Q: A tryptophan sits in a loop at the binding site of the archaeal transcription elongation factor Spt4. How does a nanobody fit against this surface?

Target: MPKVKACKRCRALTQGDVCPLCGSRDLTFNWEGVVAVLDPERSEVAKRLGYERSGLYALRVAEE

Starting nanobody: EVQLVESGGGLVQAGGSLRLFCAASGFTFDDYIMAWLRQAPGKRREWVALIAEGIPPFYADSVKDRFTISRDNAKNTVSLQMNSLKPEDTAIYFCARYDLNRFDLWGQGTQVTVSS

Structure prediction before any mutation:
């Protein structure tokens, strides 16, 4: 069974049942790609994607 | 006690290979996202590779096709095979555990030096 889910609201990756960043339970196993943000204030990728906090994020989340 | 210990670092010629090991104790690492990161002198720490149950490994673009992350559940270890090494790969390499939204456990690091 896959253990890593992505939040449909903020795309944060988590192994839990609740998104650690926004508190949403709307999680999906249908995600792909990884964006790692170690320093969000100095990451151009994080700024363009709207990732304001450090963490691991899915690059894409399916809309089903 | 919960800890990570890296090993396998050393001095290697450009174009050469090294294999790093990360031994976990005090927890079952196959329930976590495990990663390798590195920090070169005068640079910020950067992500290298990650591995987790049920997904393919992911790599930073700078190491893709040269590095392979793997794990051995029986030995509770994660390893990083580094091929075609370049001088810009010179760094302290860290094994880390990702939990919730942060890397919450780090090893001490192992030095890799690639000479030209």
């Amino acid at each position: 069974m896959p253990k890593v889910k992505a939040c449909k609201r903020c795309r944060a990756l988590t192994q839990g049942d609740v998104c650690p960043l926004c508190g949403s339970r709307d999680l999906t196993f249908n995600w792909e790609g990884v964006v790692a943000v170690l320093d969000p204030e100095r990451s151009e990728v994080a700024k363009r994607l709207g990732y304001e906090r450090s963490g691991l994020y899915a690059l894409r989340v399916a809309e089903e | 006690e919960v800890q990570l210990v890296e090993s396998g670092g050393g001095l290697v010629q450009a174009g050469g290979s090294l294999r790093l090991f990360c031994a976990a104790s005090g927890f079952t690492f196959d329930d976590y996202i495990m990663a390798w990161l590195r920090q070169a002198p005068g640079k910020r720490r950067e992500w290298v590779a990650l591995i987790a149950e049920g997904i393919p490994p992911f790599y930073a673009d700078s190491v893709k096709d040269r590095f392979t992350i793997s794990r051995d559940n029986a030995k509770n270890t994660v390893s990083l095979q580094m091929n075609s090494l370049k001088p810009e790969d010179t760094a302290i390499y860290f094994c880390a555990r990702y939990d919730l939204n942060r890397f919450d456990l780090w090893g001490q690091g192992t030095q890799v030096t690639v000479s030209s």

A: The binder's CDR2 covers that tryptophan, the target's W31, while CDR3 lies against the target's L56 and its loop residues P20 and L21. All structures and binding effects here are computed, not measured. Numbering runs sequentially along each chain, and changes are always to the binder.

Q: The binder's I33 in CDR1 rests on the target's V4 and L56, and its I55 in CDR2 on W31. What is the expected outcome of I33→V + I55→A?

A: Probably diminished binding, so the starting design remains the current lead. The mutant has no reliable modelled pose. Both side chains shrink, which may leave hydrophobic surface uncovered, but their effects cannot be separated.

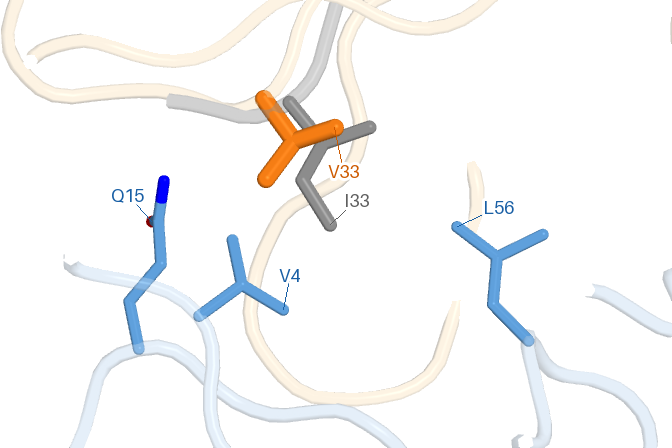
I33→V near the target's V4, Q15 and L56, with the old side chain gray, the new one orange and target residues blue. These views use one predicted model apiece and draw its polar contacts as dashes; the description keeps to bonds found in a majority of the models.

Q: Y32 in CDR1 only grazes the target's Q15. True or false: Y32→L would cost some binding.

A: False; predicted binding is retained. Leucine grazes Q15 too, so the ring seems dispensable. The current lead stays.

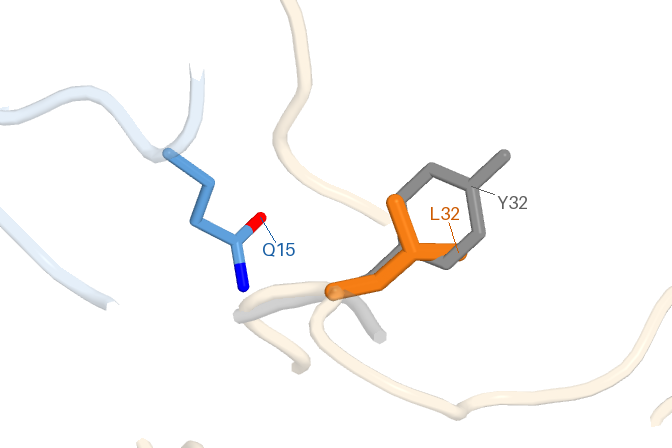
Y32→L beside the target's Q15.

Q: F58 in CDR2 lies against the target's W31, G33 and V34. Is F58→H bad news?

A: No, good news: predicted binding rises, and this becomes the current lead. Histidine keeps the same partners. The binder's W47 gains the target's V34, and F103 gains L56 as L50 loses it. The smaller, more polar ring may let its neighbors settle differently.

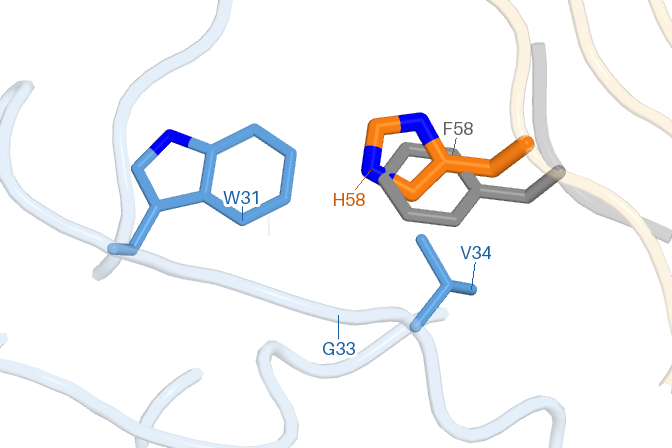
F58→H with the target's W31, G33 and V34.

Q: Y32 skims the target's Q15, and F103 in CDR3 sits on L38 and L56. Does Y32→R + F103→Y leave binding intact?

A: Yes, essentially untouched in the prediction, and neither change is kept. Arginine still skims Q15, and tyrosine holds L38 but loses L56. The binder's D31 gains contact with P2 and a backbone hydrogen bond to Q15, perhaps compensating.

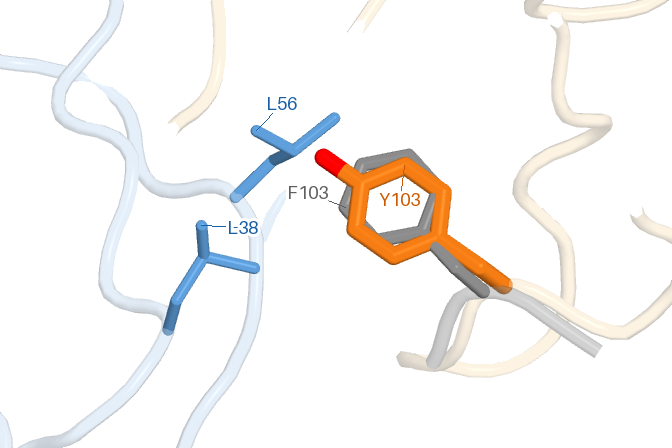
F103→Y with the target's L38 and L56.

Q: D30 in CDR1 has no lasting target contact. Does D30→S reduce the binder's hold?

A: No, the modelled hold is about the same, so D30 stays. Serine finds no partner either, and the charge appears to matter little.

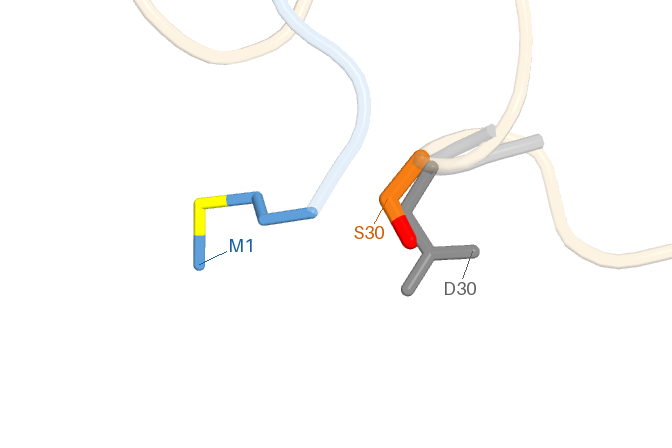
D30→S near the target's M1.

Q: D30 is free, while I33 touches the target's V4 and L56 and makes a backbone hydrogen bond to Q15. What is expected of D30→L + I33→M?

A: Probably improved binding, and both enter the current lead. L30 has no steady partner. M33 lies against V4, L13 and Q15, while the binder's L50 regains L56. Methionine's longer, flexible chain may suit this patch, though neither change is tried alone.

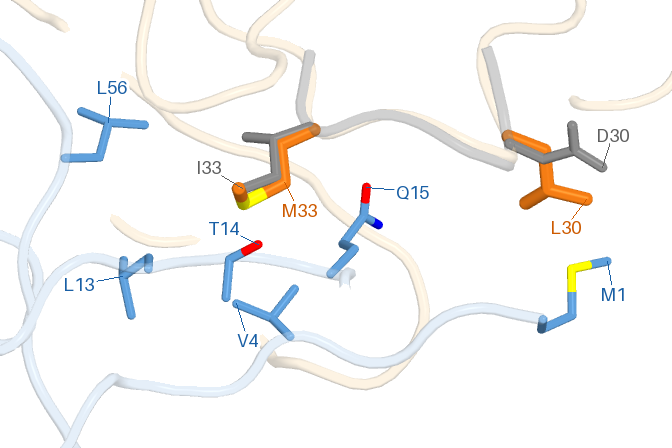
I33→M and D30→L with the target's M1, V4, L13, T14, Q15 and L56.

Q: E53 in CDR2 brushes the target's P2, K3 and V4. True or false: E53→S would cost some binding.

A: False; computed binding holds level, and the current lead stays. Serine settles against the target's M1. The glutamate apparently gains little from the nearby lysine.

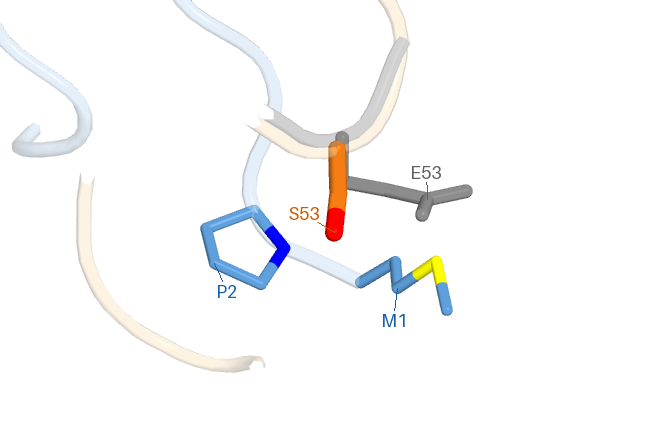
E53→S near the target's M1 and P2.

Q: F29 in CDR1 has no stable target contact, and E53 still brushes the target's first residues. Is F29→V + E53→S bad news?

A: No, predicted binding rises, and both are carried forward. S53 meets M1 again, while V29 stays out of contact. Since E53→S alone is neutral, F29→V seems to matter, by itself or in combination. The contacts do not explain why.

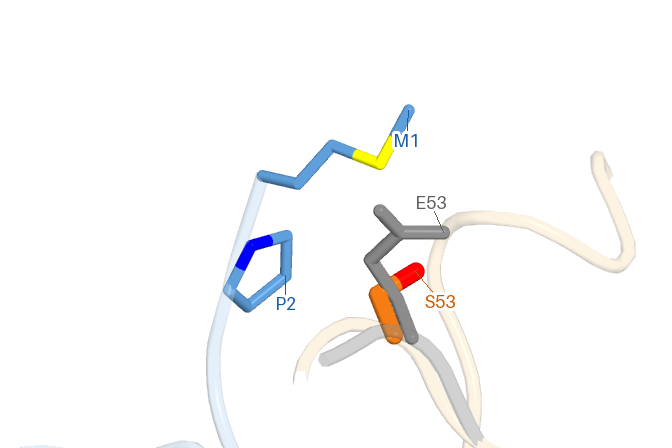
E53→S with the target's M1 and P2.

Q: Y32 grazes the target's Q15, and S53 touches M1. Does Y32→W + S53→D leave binding intact?

A: Yes, it is predicted to be much the same, and neither is kept. Tryptophan only grazes Q15, aspartate brushes K3 and V4, and the binder's M33 loses L13. Both changed positions appear peripheral.

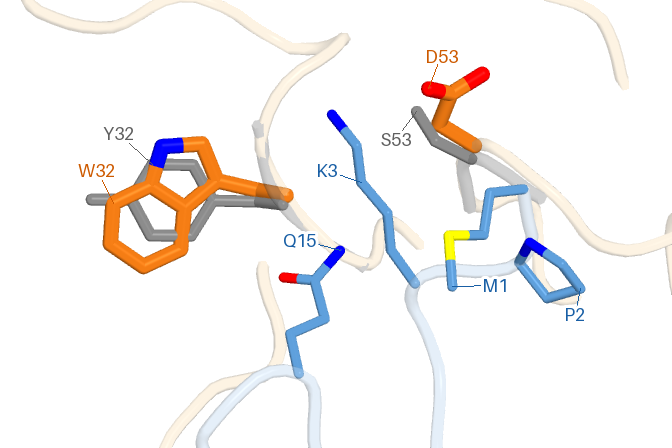
S53→D and Y32→W near the target's M1, P2, K3 and Q15.

Q: D31 in CDR1 lightly touches the target's P2 and Q15, and F103 rests on L38 and L56. Does D31→E + F103→L reduce the hold?

A: Yes, the predicted hold is greatly reduced, and the current lead stands. E31 makes a backbone hydrogen bond to Q15, but L103 hardly reaches L38. Amid other shifts, the binder's M33, H58 and Y98 lose L13, W31 and G55 respectively. Since tyrosine is tolerated at 103, losing the ring is a plausible cause, though D31→E may contribute.

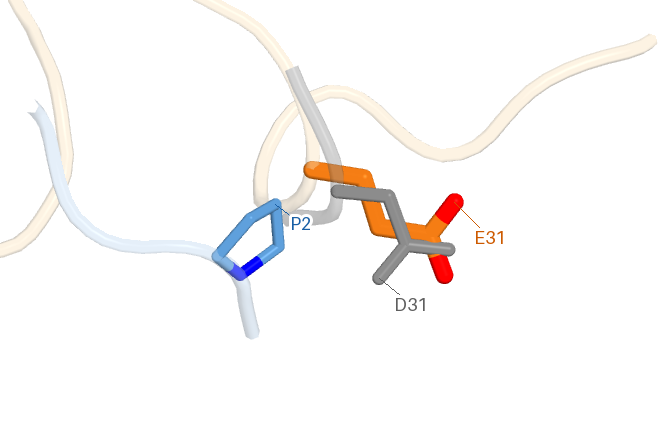
D31→E near the target's P2.

Q: Y98 in CDR3 lies over the target's G55 and L56 and hydrogen-bonds to the L56 backbone. What is the expected outcome of Y98→L?

A: Probably much diminished binding, so Y98 stays. Leucine keeps contact with L56 but loses G55 and the hydrogen bond. The binder's N101 leaves P20 and L21, and its new bonds to the target's backbone do not make up the loss. Tyrosine likely fits because its ring can lie flat over glycine while it also bonds to the strand.

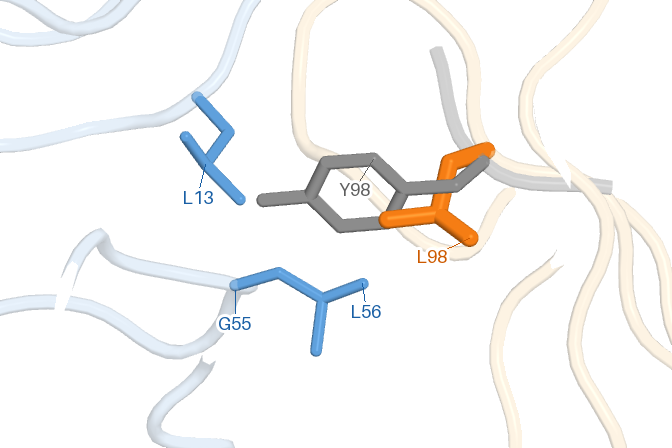
Y98→L with the target's L13, G55 and L56.

Q: S53 meets the target's M1, and Y98 covers G55 and L56. True or false: S53→G + Y98→H would cost some binding.

A: True, binding is predicted to fall, and both are dropped. Glycine only skims the target's first residues. Histidine touches L56 but, like leucine, misses G55 and the hydrogen bond. A shorter ring seems insufficient, though S53→G may share the blame.

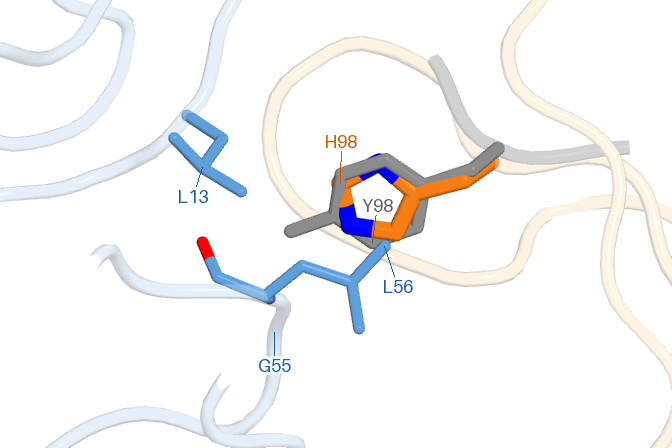
Y98→H with the target's L13, G55 and L56.

Q: With S53 against the target's M1, is S53→D alone bad news?

A: No, the prediction is neutral, and S53 stays. Aspartate also rests on M1, so a small acidic side chain seems acceptable here.

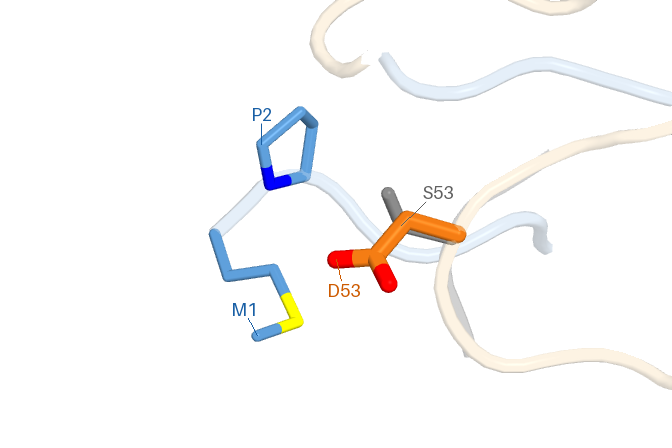
S53→D beside the target's M1 and P2.

Q: Y32 is at the edge of the target's Q15, and Y98 on G55 and L56. Does Y32→W + Y98→D leave binding intact?

A: No, it severely impairs predicted binding, and the current lead stays. No dependable pose emerges. Y32→W is tolerated in an earlier mutant, so suspicion falls on aspartate, which replaces a ring with a charge beside hydrophobic surface.

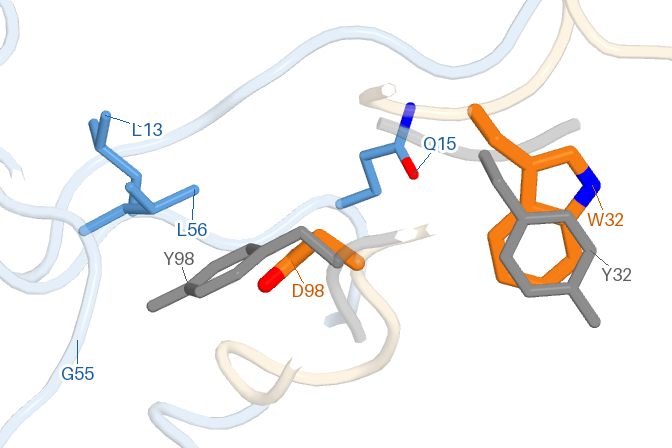
Y98→D and Y32→W with the target's L13, Q15, G55 and L56.

Q: In the current lead, L30 now touches the target's M1. Does L30→I reduce the hold?

A: No, the computed hold barely moves, and L30 stays. Isoleucine has no steady contact, suggesting that this touch on M1 is worth little.

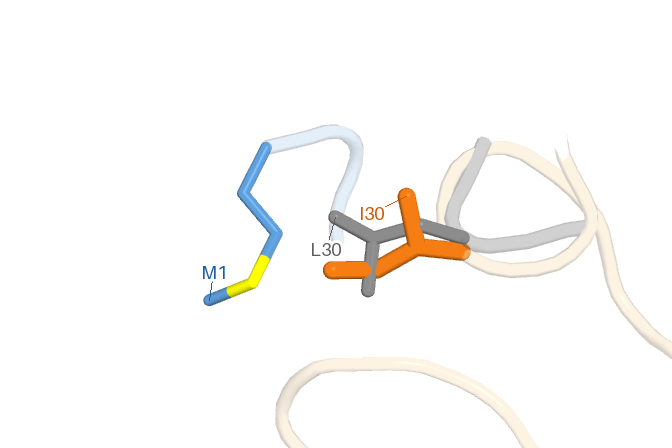
L30→I near the target's M1.

Q: D31 skims the target's P2 and Q15. N101 in CDR3 rests on P20 and L21 and hydrogen-bonds to the S54 backbone. What is expected of D31→L + N101→G?

A: Probably improved binding, making this the current lead. L31 lies against M1, while G101 only brushes P20, L21, S54 and G55. The binder's R44 loses a salt bridge to the target's D39. Leucine may suit the methionine, and glycine may ease the loop's fit, but neither can be credited alone.

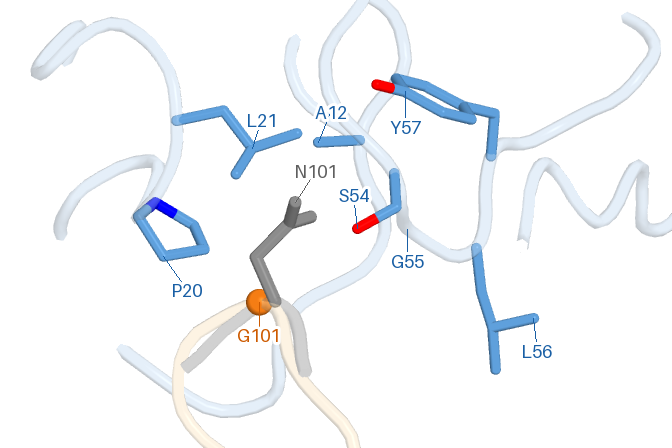
N101→G with the target's A12, P20, L21, S54, G55, L56 and Y57.

Q: L31 touches the target's M1, and L50 in CDR2 sits on V34 and L56. True or false: L31→I + L50→Q would cost some binding.

A: True, the predicted loss is large, and both are dropped. The mutant has no trustworthy pose. A polar amide between hydrophobic strand residues is the likelier problem, though L31→I cannot be cleared.

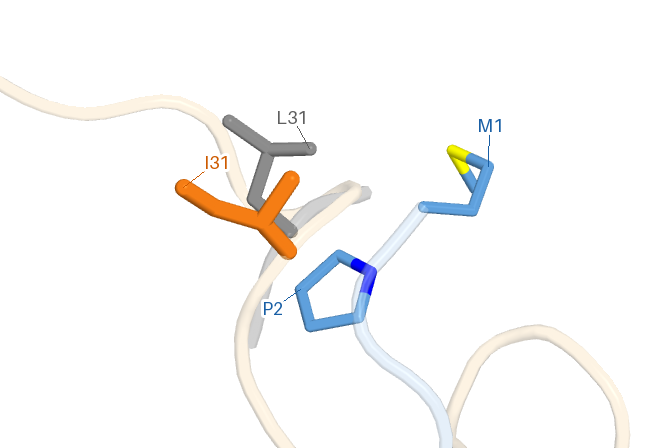
L31→I near the target's M1 and P2, with the mutant laid onto the earlier design's pose.

Q: I55 spans the target's V4 and W31, and F103 spans L38 and L56. Is I55→V + F103→Y bad news?

A: Yes, modelled binding suffers, and the current lead stands. Valine loses V4, tyrosine loses L56, and the binder's L50 loses V34, although R44 regains its salt bridge. F103→Y is tolerated in an earlier pairing, which hints that position 55 needs isoleucine's reach.

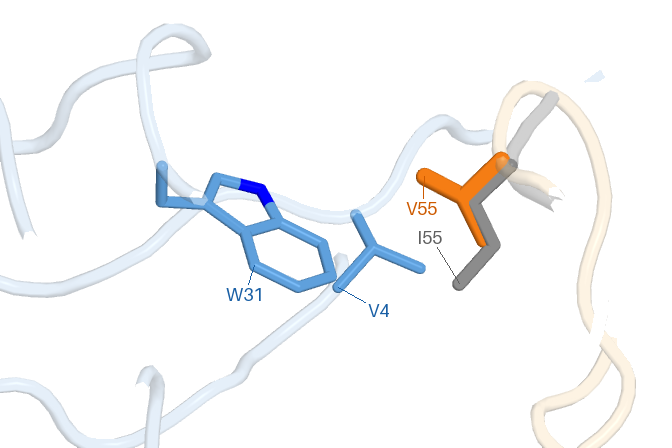
I55→V with the target's V4 and W31.

Q: S53 meets the target's M1, and L100 in CDR3 grazes P20. Does S53→R + L100→W leave binding intact?

A: No, it impairs predicted binding, so neither is kept. Arginine touches M1 and tryptophan rests on P20, while the binder's L30 loses M1. The added bulk may crowd the interface, but the contacts give no clear cause.

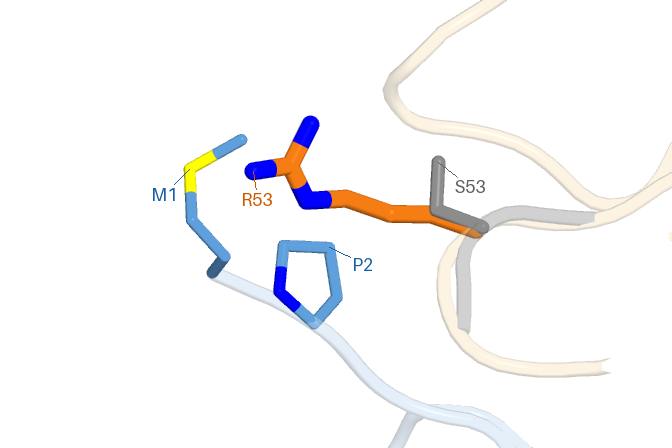
S53→R near the target's M1 and P2.

Q: Which design comes out best overall?

A: The one carrying F29→V + D30→L + D31→L + I33→M + E53→S + F58→H + N101→G. It is predicted to bind far better than the start, with a confidently modelled interface.

Its sequence: EVQLVESGGGLVQAGGSLRLFCAASGFTVLLYMMAWLRQAPGKRREWVALIASGIPPHYADSVKDRFTISRDNAKNTVSLQMNSLKPEDTAIYFCARYDLGRFDLWGQGTQVTVSS

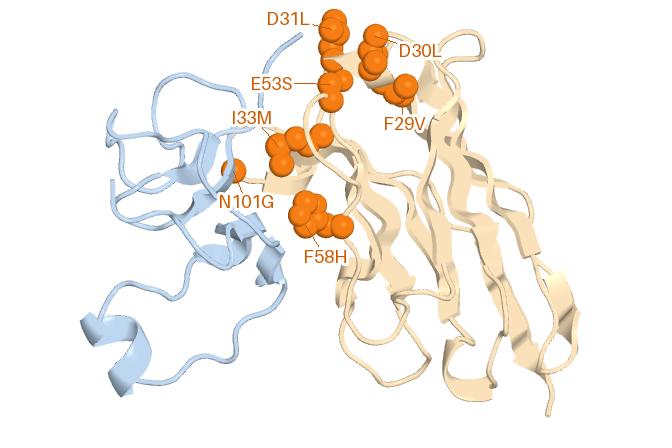
The final complex, with the target pale blue, the binder pale orange and side chains that differ from the start as orange spheres.

Q: What does this target want from a binder?

A: The predictions favor broad hydrophobic coverage, with tyrosine at binder position 98 lying over the target's G55 and L56 and bonding to its backbone. They favor histidine at 58 and isoleucine at 55 around the target's W31, leucine at 50 on V34 and L56, and an aromatic ring at 103 on L38. The framework's W47 and L37, never varied, cover V34, A36 and L38.

Methionine at 33, leucines at 30 and 31, valine at 29, serine at 53 and glycine at 101 are favored as members of pairs, while position 32 is permissive. The predictions argue against replacing Y98 and, less certainly, against shrinking 33, 55 or 103, making 50 polar, or adding bulk at 53 and 100 together.